# Substitutions in a nanobody designed against thioredoxin reductase

The target was thioredoxin reductase from Flavobacteriaceae, possibly a single domain of it: MNTIDLYGADWCPDCQRAKAYLKENNIDFNFVDVDLDKEATAKVEDINKGKRIIPTIIINEKPYTNPDNSVLASVLGINEQGRVILYGADWCPDCQRAKVFTR

The starting nanobody, numbered sequentially along its chain, was: QVQLVESGGGLVRPGGSLRLSCAASGSLSSDAAMGWYRQAPGKQRELVARISSYGTTKYADSVKGRFTISRDNAKNAVYLQMNSLKPEDTAVYYCNAAWQGYYIEDYWGQGTQVTVSS

This is the structural model for those sequences.
């Protein structure tokens, strides 16, 4: 059984990507909104050496700073896909977020 | 360099309306979220409203139903329509823009005073 706290914000594309991935794989998590919760912001900064980096996801008490979906799959034991995909959807939103990471 | 310039503050009677405007100059990322925070004397700065680059909004509970945030991406501007104003809304209102490359960077305006008094 996994305890997952996702510290993030609704405006953040990386947070939306992580939330969508967890939801699509039926993984429950607790969302903590750093725009509304100053103690959550302080915790994120403490984990990340003073920087606000979101999402910061705590899985079974271990922090992961902006983990991509492959890290989430590995840590949580999520069996990826197969060939489902989906013709017509191979471009997926995650491809857009990957471009953001390379900036 | 990003500069945020607020306008539209002022003195208004309870029940009145004001519209705040904020324009960004410089190279603000098109992915930036924009919004408004406020700070009353002796209080901590608090979120009032925020709107993402895709139009998703969030409001503090104390302003829901009375305030409406909107943005014009072509002008790099954000607006706050404030209706049914109460004395409790009296504060300095700050425009904010936030964006995450490797970490979140905030940009703040100088603030505009809103005073609600009879």
């Amino acid at each position: 059984m996994n305890t997952i706290d996702l510290y993030g914000a609704d405006w953040c594309p990386d947070c939306q990507r992580a939330k969508a991935y967890l939801k699509e794989n039926n993984i429950d998590f607790n969302f903590v909104d750093v725009d509304l919760d100053k103690e959550a912001t302080a915790k994120v900064e403490d984990i990340n050496k003073g920087k606000r980096i979101i999402p910061t996801i705590i899985i079974n008490e271990k922090p992961y700073t902006n983990p991509d979906n492959s890290v989430l799959a590995s840590v949580l034991g999520i069996n990826e896909q197969g060939r489902v995909i989906l013709y017509g959807a191979d471009w997926c939103p995650d491809c857009q977020r990957a471009k953001v990471f390379t900036r | 360099q990003v500069q945020l310039v607020e306008s539209g503050g002022g003195l208004v009677r309870p029940g009145g309306s004001l519209r705040l405007s904020c324009a960004a100059s410089g190279s603000l990322s098109s992915d930036a979220a924009m919004g408004w925070y406020r700070q009353a004397p002796g209080k901590q700065r608090e979120l009032v409203a925020r709107i993402s680059s895709y139009g998703t909004t969030k409001y503090a509970d104390s302003v829901k139903g009375r305030f409406t945030i909107s943005r014009d991406n072509a002008k790099n501007a954000v607006y706050l329509q404030m209706n049914s104003l109460k004395p409790e809304d009296t504060a300095v209102y700050y425009c904010n823009a936030a964006w995450q490359g490797y970490y979140i960077e905030d940009y703040w305006g100088q603030g505009t005073q809103v005073t609600v008094s009879s």

Every structure and outcome here came from a computational model, and none was confirmed by experiment.

## Step 1: R50K and A98S

The R50K/A98S form of the binder was predicted to grip the target less tightly than the starting design, which remained the parent sequence. Binder Arg50 in CDR2 had rested against target Trp11 and formed a salt bridge with target Asp35, while Ala98 in CDR3 touched the same tryptophan. The variant could not be placed reliably. A shorter cation or a new hydroxyl beside the indole ring might have been responsible, but their effects could not be separated.

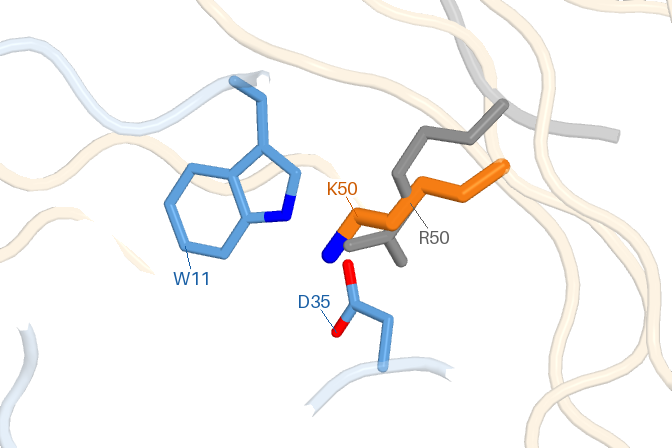
R50K beside target Trp11 and Asp35, with the old side chain in gray, the new one in orange and target residues in blue. Dashes in these pictures mark polar contacts in a single prediction; the description keeps to bonds found in a majority of the models.

## Step 2: I104V and D106E

If tested, I104V/D106E would be expected to come out far behind the parent sequence, and it was dropped. In CDR3, binder Ile104 had nestled against target Trp11, Arg52 and Ile54, making a backbone-to-backbone hydrogen bond with Arg52. Binder Asp106 had formed a salt bridge with that arginine. Both substitutions preserved the side chain's character, and with no dependable model of the new complex, the contacts did not explain so large a loss.

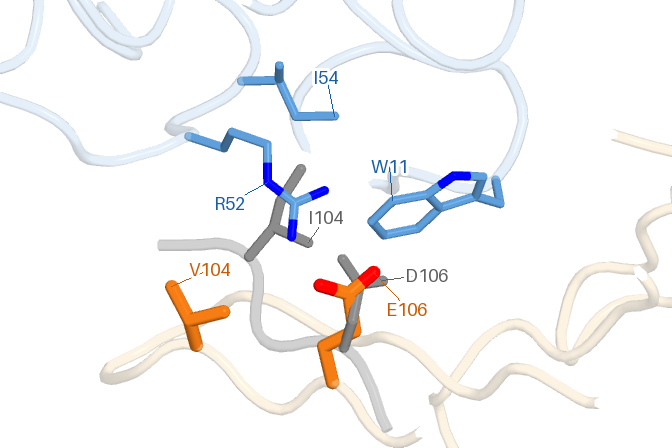
I104V and D106E laid onto the earlier design's pose, with target Trp11, Arg52 and Ile54.

## Step 3: R50K and I104V

Per the model, R50K/I104V probably lowered affinity sharply, so the parent sequence stayed. Binder Arg50 and Ile104 had both touched target Trp11, and each was replaced with something smaller. Trimming two of the ring's neighbours may have loosened the fit in this background, though the new contacts were unresolved.

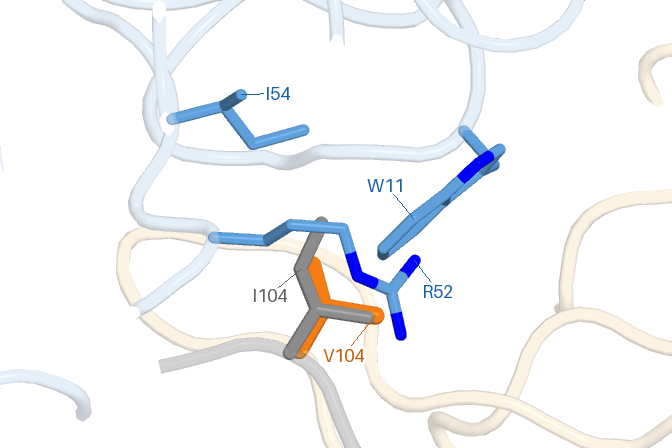
I104V superimposed on the earlier design's pose, near target Trp11, Arg52 and Ile54.

## Step 4: Q100T and Y102W

With Q100T/Y102W, predicted binding went down a long way, and neither substitution was kept. Binder Gln100 in CDR3 had lain against target Ile54 and hydrogen-bonded to its backbone, whereas binder Tyr102 only grazed target Ile53. The variant's position was uncertain. Threonine may have been too short to reach that backbone, although the bulkier tryptophan could also have contributed.

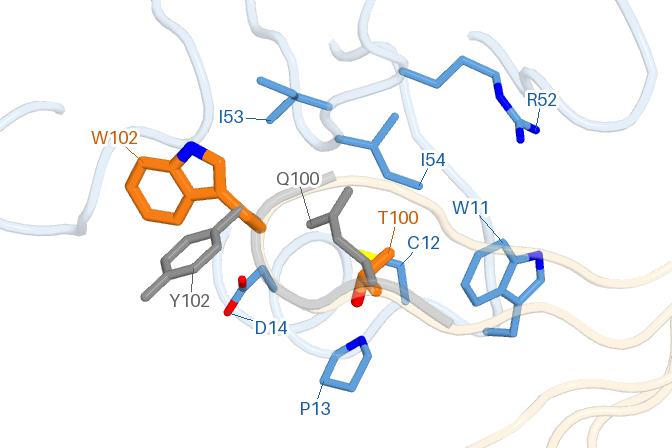
Q100T and Y102W with target Trp11, Cys12, Pro13, Asp14, Arg52, Ile53 and Ile54.

## Step 5: W99D and I104V

The W99D/I104V binder was modelled as holding the target far less tightly and was discarded. Binder Trp99 in CDR3 had only brushed target Trp11, while binder Ile104 sat against it. No clear binding geometry emerged. Exchanging a large aromatic for a small acid might have reshaped the loop, but the valine's share was unknown.

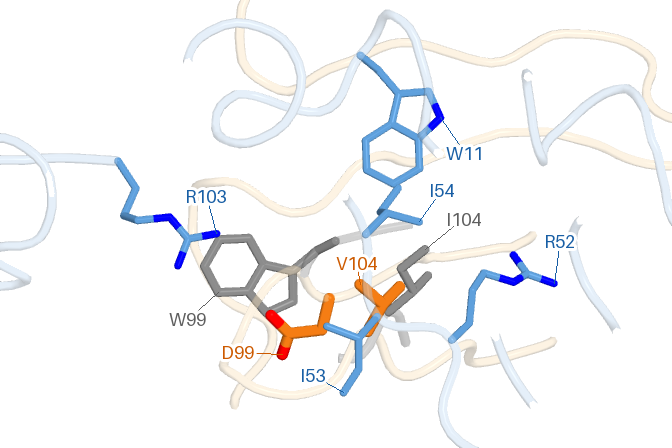
W99D and I104V with target Trp11, Arg52, Ile53, Ile54 and Arg103.

## Step 6: Y102M and D106G

In a test, Y102M/D106G would be expected to trail the parent sequence badly, so it went no further. Methionine replaced a tyrosine that hardly met target Ile53, and glycine removed the carboxylate that had paired with target Arg52. Losing that charge and making CDR3 more flexible seemed the likelier cause, although there was no trustworthy structure to check.

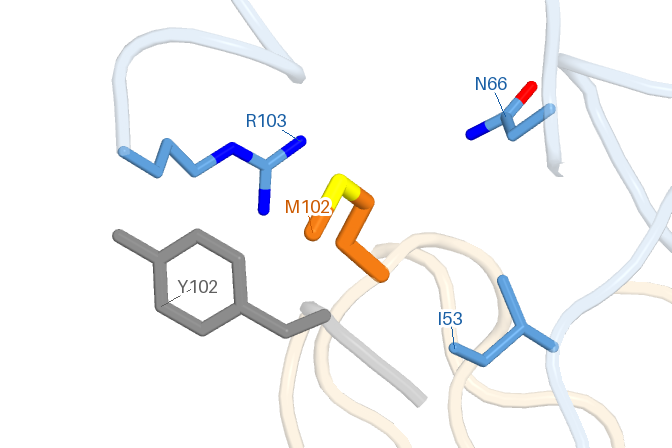
Y102M laid onto the earlier design's pose, with target Ile53, Asn66 and Arg103.

## Step 7: K58H and I104Y

According to the model, K58H/I104Y probably cut affinity severely, and the parent sequence was retained. Binder Lys58 in CDR2 had formed salt bridges with target Asp10 and Asp33, which a mostly neutral histidine would be unlikely to reproduce. Tyrosine may also have crowded the space that binder Ile104 filled among target Trp11, Arg52 and Ile54. The predicted complex was too uncertain to assign blame.

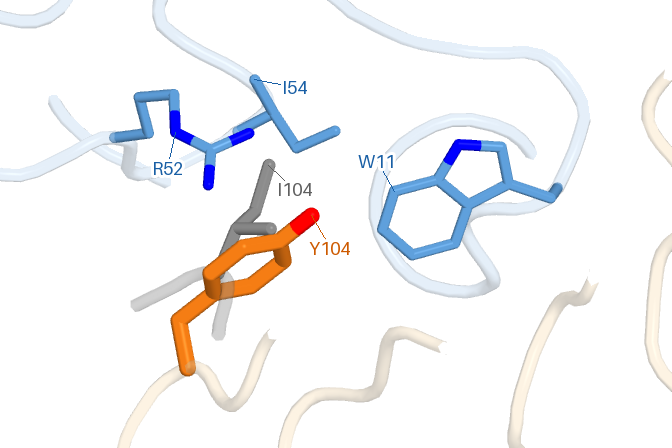
I104Y overlaid on the earlier design's pose, among target Trp11, Arg52 and Ile54.

## Step 8: R50Y and Y102N

For R50Y/Y102N, computed binding fell steeply, and the pair was rejected. Tyrosine could in principle pack against target Trp11, but it lacked the charge that binder Arg50 had offered target Asp35. Since binder Tyr102 had made only a glancing contact, the missing salt bridge was a reasonable suspect, though the model settled on no firm arrangement.

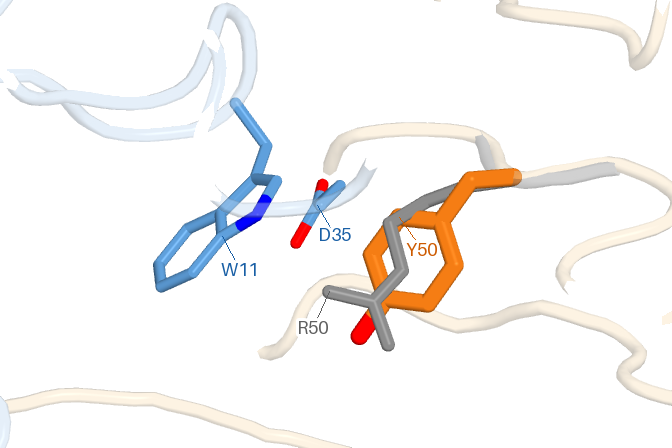
R50Y laid onto the earlier design's pose, beside target Trp11 and Asp35.

## Step 9: R50L and Y103F

The R50L/Y103F form was predicted to grip much more weakly and was set aside. Leucine, like tyrosine before it, had no charge for target Asp35. Binder Tyr103 in CDR3 had leaned on target Lys51, and phenylalanine removed only its hydroxyl. The new contacts could not be established, but a second loss with a neutral residue at binder position 50 suggested that the cation mattered.

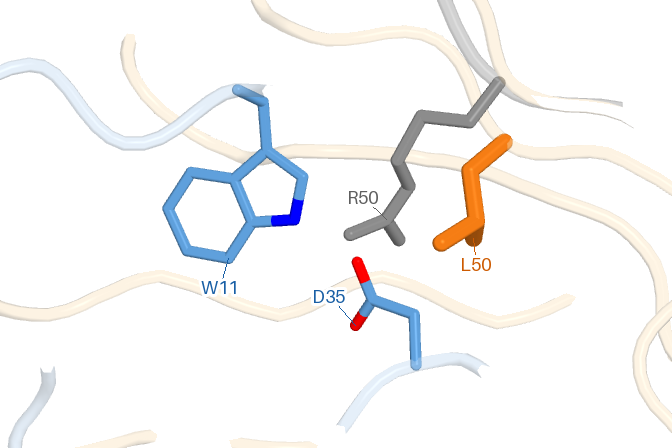
R50L beside target Trp11 and Asp35.

## Step 10: Y103G and I104R

If made, Y103G/I104R would be expected to finish far behind the parent sequence, which again stayed. Glycine removed the ring that had rested on target Lys51, and arginine put a long cation into a largely hydrophobic contact beside target Arg52. Lost packing and charge repulsion were both plausible, but the variant had no well-defined placement.

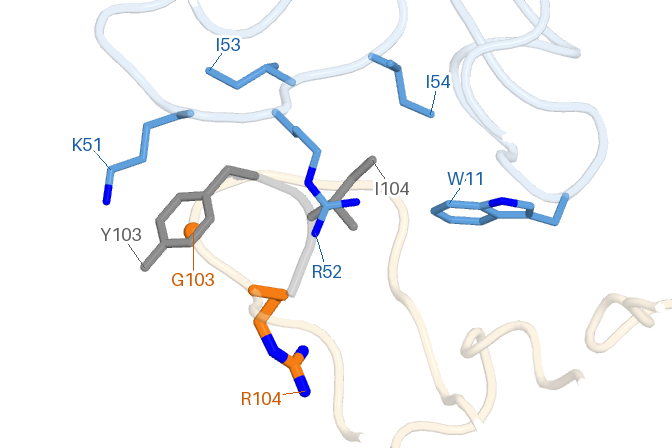
Y103G and I104R on the earlier design's pose, with target Trp11, Lys51, Arg52, Ile53 and Ile54.

## Step 11: R50K and Y102R

Per the model, R50K/Y102R probably boosted affinity, and this variant became the parent sequence. Binder Lys50 preserved both the packing against target Trp11 and the salt bridge to target Asp35, as suits a hydrocarbon chain with a charged tip. Binder Arg102, like the tyrosine, only skimmed target Ile53, so the contacts did not explain the gain. R50K had also appeared in two losing pairs, which suggested that its partner mattered, but Y102R was never tried alone.

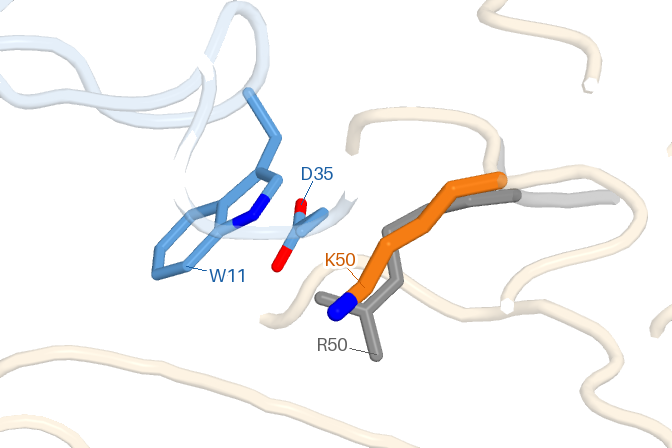
R50K next to target Trp11 and Asp35.

## Step 12: T56S and K58T

With T56S/K58T, predicted binding went up, and both CDR2 substitutions were carried forward. Binder position 56 remained at the fringe of target Asp10. Binder Thr58 gave up the lysine's salt bridges to target Asp10 and Asp33 but retained its packing against target Leu36, and binder Gln100 gained a contact with target Trp11. Those salt bridges were apparently dispensable, and the binder may have settled a little differently around the tryptophan.

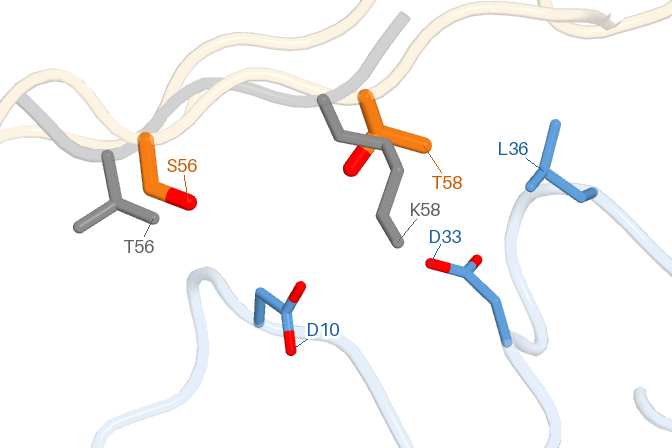
T56S and K58T with target Asp10, Asp33 and Leu36.

## Step 13: I104V and D106E

If tested in this background, I104V/D106E would be expected to come out ahead of the parent sequence, and it was adopted. Binder Val104 kept the isoleucine's contacts with target Trp11, Arg52 and Ile54, including the backbone hydrogen bond, and binder Glu106 maintained the salt bridge to target Arg52.

The unchanged contacts did not account for the improvement. The same pair had lost heavily in step 2, so its effect evidently depended on some of the intervening substitutions at binder positions 50, 56, 58 and 102.

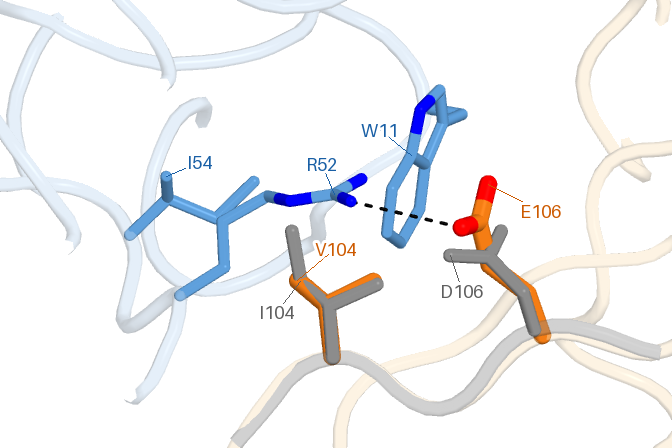
I104V and D106E with target Trp11, Arg52 and Ile54.

## Step 14: T58H and A98D

The T58H/A98D form was computed to grip far less tightly than the new parent sequence and was dropped. Binder Thr58 had touched target Leu36, and binder Ala98 had sat against target Trp11. No reliable complex was obtained. Burying a carboxylate where a methyl group met the indole would probably be costly, though histidine may also have fitted poorly.

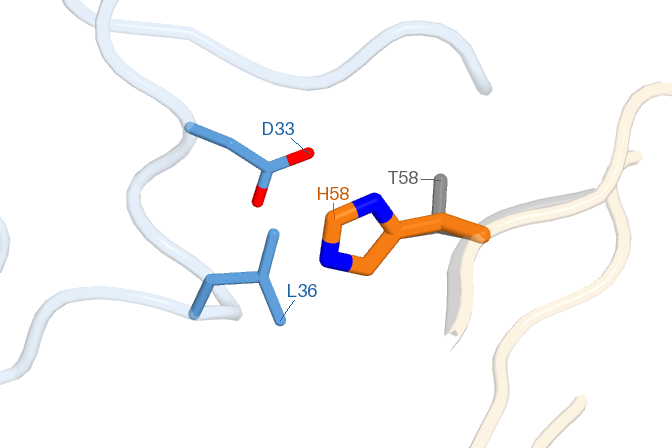
T58H laid onto the earlier design's pose, near target Asp33 and Leu36.

## Step 15: Q100M and Y103I

By the model's estimate, Q100M/Y103I probably reduced affinity greatly, leaving the parent sequence unchanged. Binder Gln100 by now lay against target Trp11 and Ile54 and hydrogen-bonded to target Asp14 and the Ile54 backbone. Methionine offered similar length without the amide, while isoleucine replaced the ring against target Lys51. The binding mode was unresolved, but losing those hydrogen bonds was a plausible cause.

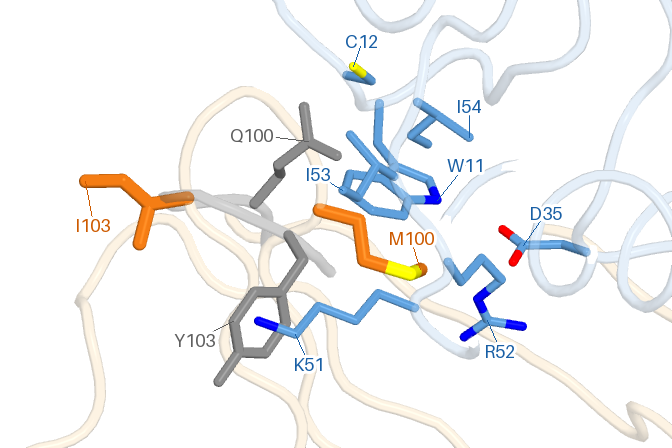
Q100M and Y103I with target Trp11, Cys12, Asp35, Lys51, Arg52, Ile53 and Ile54.

## Step 16: S52V and E106G

For S52V/E106G, predicted binding dropped sharply, and neither substitution was retained. Binder Ser52 in CDR2 had been close against target Trp11, where a branched valine might not fit. Glycine removed binder Glu106's charge pairing with target Arg52. The model could not position this variant with confidence, but the result echoed step 6, which also removed the acid there.

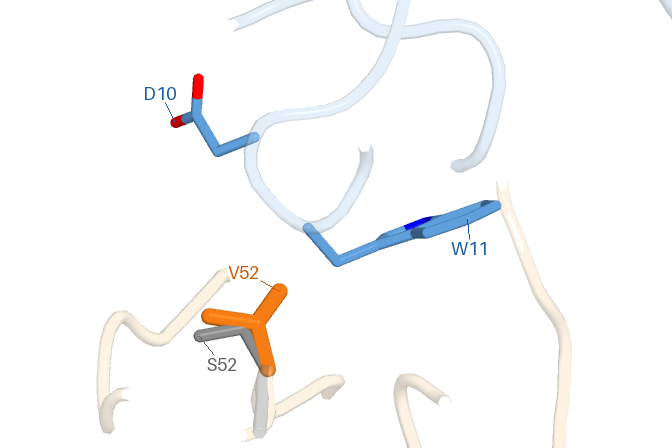
S52V overlaid on the earlier design's pose, beside target Asp10 and Trp11.

## Step 17: K50R and Q100S

In an assay, K50R/Q100S would be expected to land far behind the parent sequence, so it was discarded. Binder Arg50 reproduced the lysine's contacts with target Trp11 and Asp35, including the salt bridge. Binder Ser100 still touched target Trp11 but lost the packing against target Ile54 and the hydrogen bonds to its backbone and to target Asp14. This pointed to serine's short reach, although the substitution was not isolated.

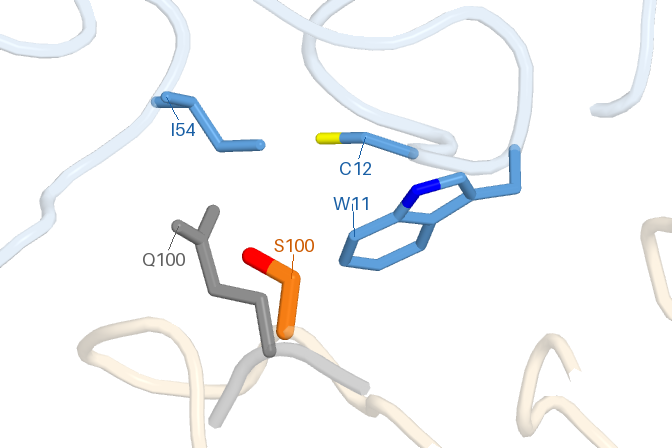
Q100S with target Trp11, Cys12 and Ile54, the old binder laid onto the new pose.

## Step 18: D31F and Y103E

The D31F/Y103E binder was predicted to hold the target less tightly and was not kept. Binder position 31 in CDR1 made no consistent target contact as either residue. Binder Glu103 still lay against target Lys51, but no salt bridge appeared despite the opposite charges. An aromatic face may have suited the lysine's hydrocarbon stem better, though an indirect effect of D31F remained possible.

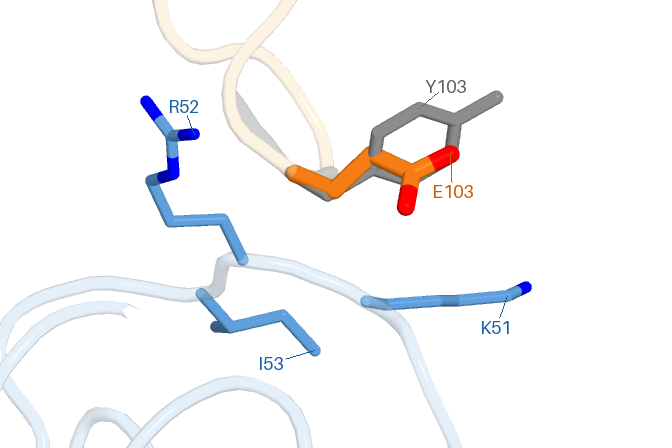
Y103E with target Lys51, Arg52 and Ile53.

## Step 19: Y59H and Y103F

Per the model, Y59H/Y103F probably left affinity about the same, and the parent sequence stayed. Binder position 59 in CDR2 only grazed target Leu36 before and after. Binder Phe103 rested on target Lys51 as the tyrosine had, suggesting that the ring sufficed without its hydroxyl.

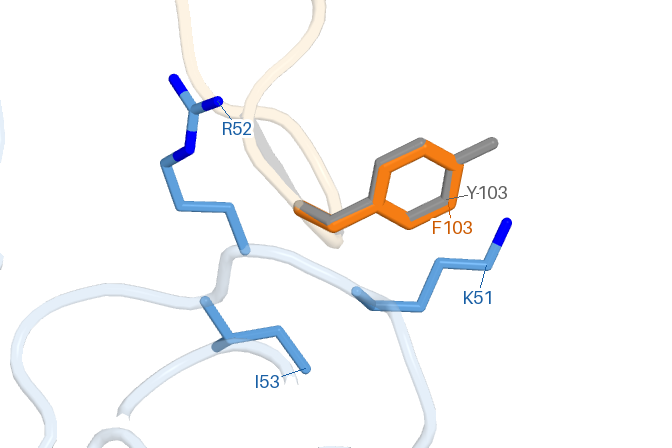
Y103F with target Lys51, Arg52 and Ile53.

## The final sequence and what the predictions favored

The best design came from step 13 and carried R50K, T56S, K58T, Y102R, I104V and D106E. Its interface was modelled with confidence, and its predicted binding was far better than that of the start.

Final sequence: QVQLVESGGGLVRPGGSLRLSCAASGSLSSDAAMGWYRQAPGKQRELVAKISSYGSTTYADSVKGRFTISRDNAKNAVYLQMNSLKPEDTAVYYCNAAWQGRYVEEYWGQGTQVTVSS

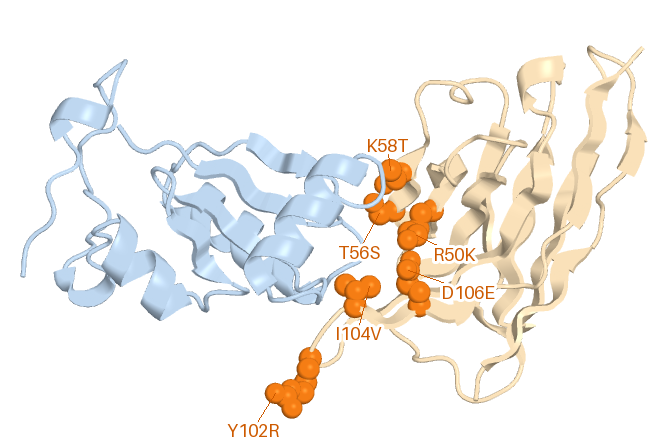
The whole final complex, with the target in pale blue, the binder in pale orange and side chains that differ from the start as orange spheres.

The predictions favored a binder that surrounded target Trp11, using its own Ala33, Lys50, Ser52, Ala98, Gln100 and Val104. Around that centre, binder Tyr54 hydrogen-bonded to the backbone of target Asp10, framework Leu47 met target Asp35 and Leu36, and framework Gln44 and Arg45 engaged target Lys38.

Because substitutions came in pairs, the preferences at single binder positions were inferences. The model favored a cation at 50 for target Asp35, glutamine at 100 for target Asp14 and the Ile54 backbone, an aromatic ring at 103 against target Lys51, a compact branched hydrophobe at 104, and an acid at 106 for target Arg52. Threonine served at 58 without salt bridges, and arginine at 102 accompanied a gain despite minimal contact.

The variants to avoid, on these predictions, were those that neutralized binder position 50 or 106, removed the amide at 100 or the ring at 99 or 103, or added bulk or charge beside the target tryptophan at 52, 98 or 104. Conservative choices at 104 and 106 depended on the rest of the binder, with valine and glutamate favored only after CDR2 and position 102 had changed.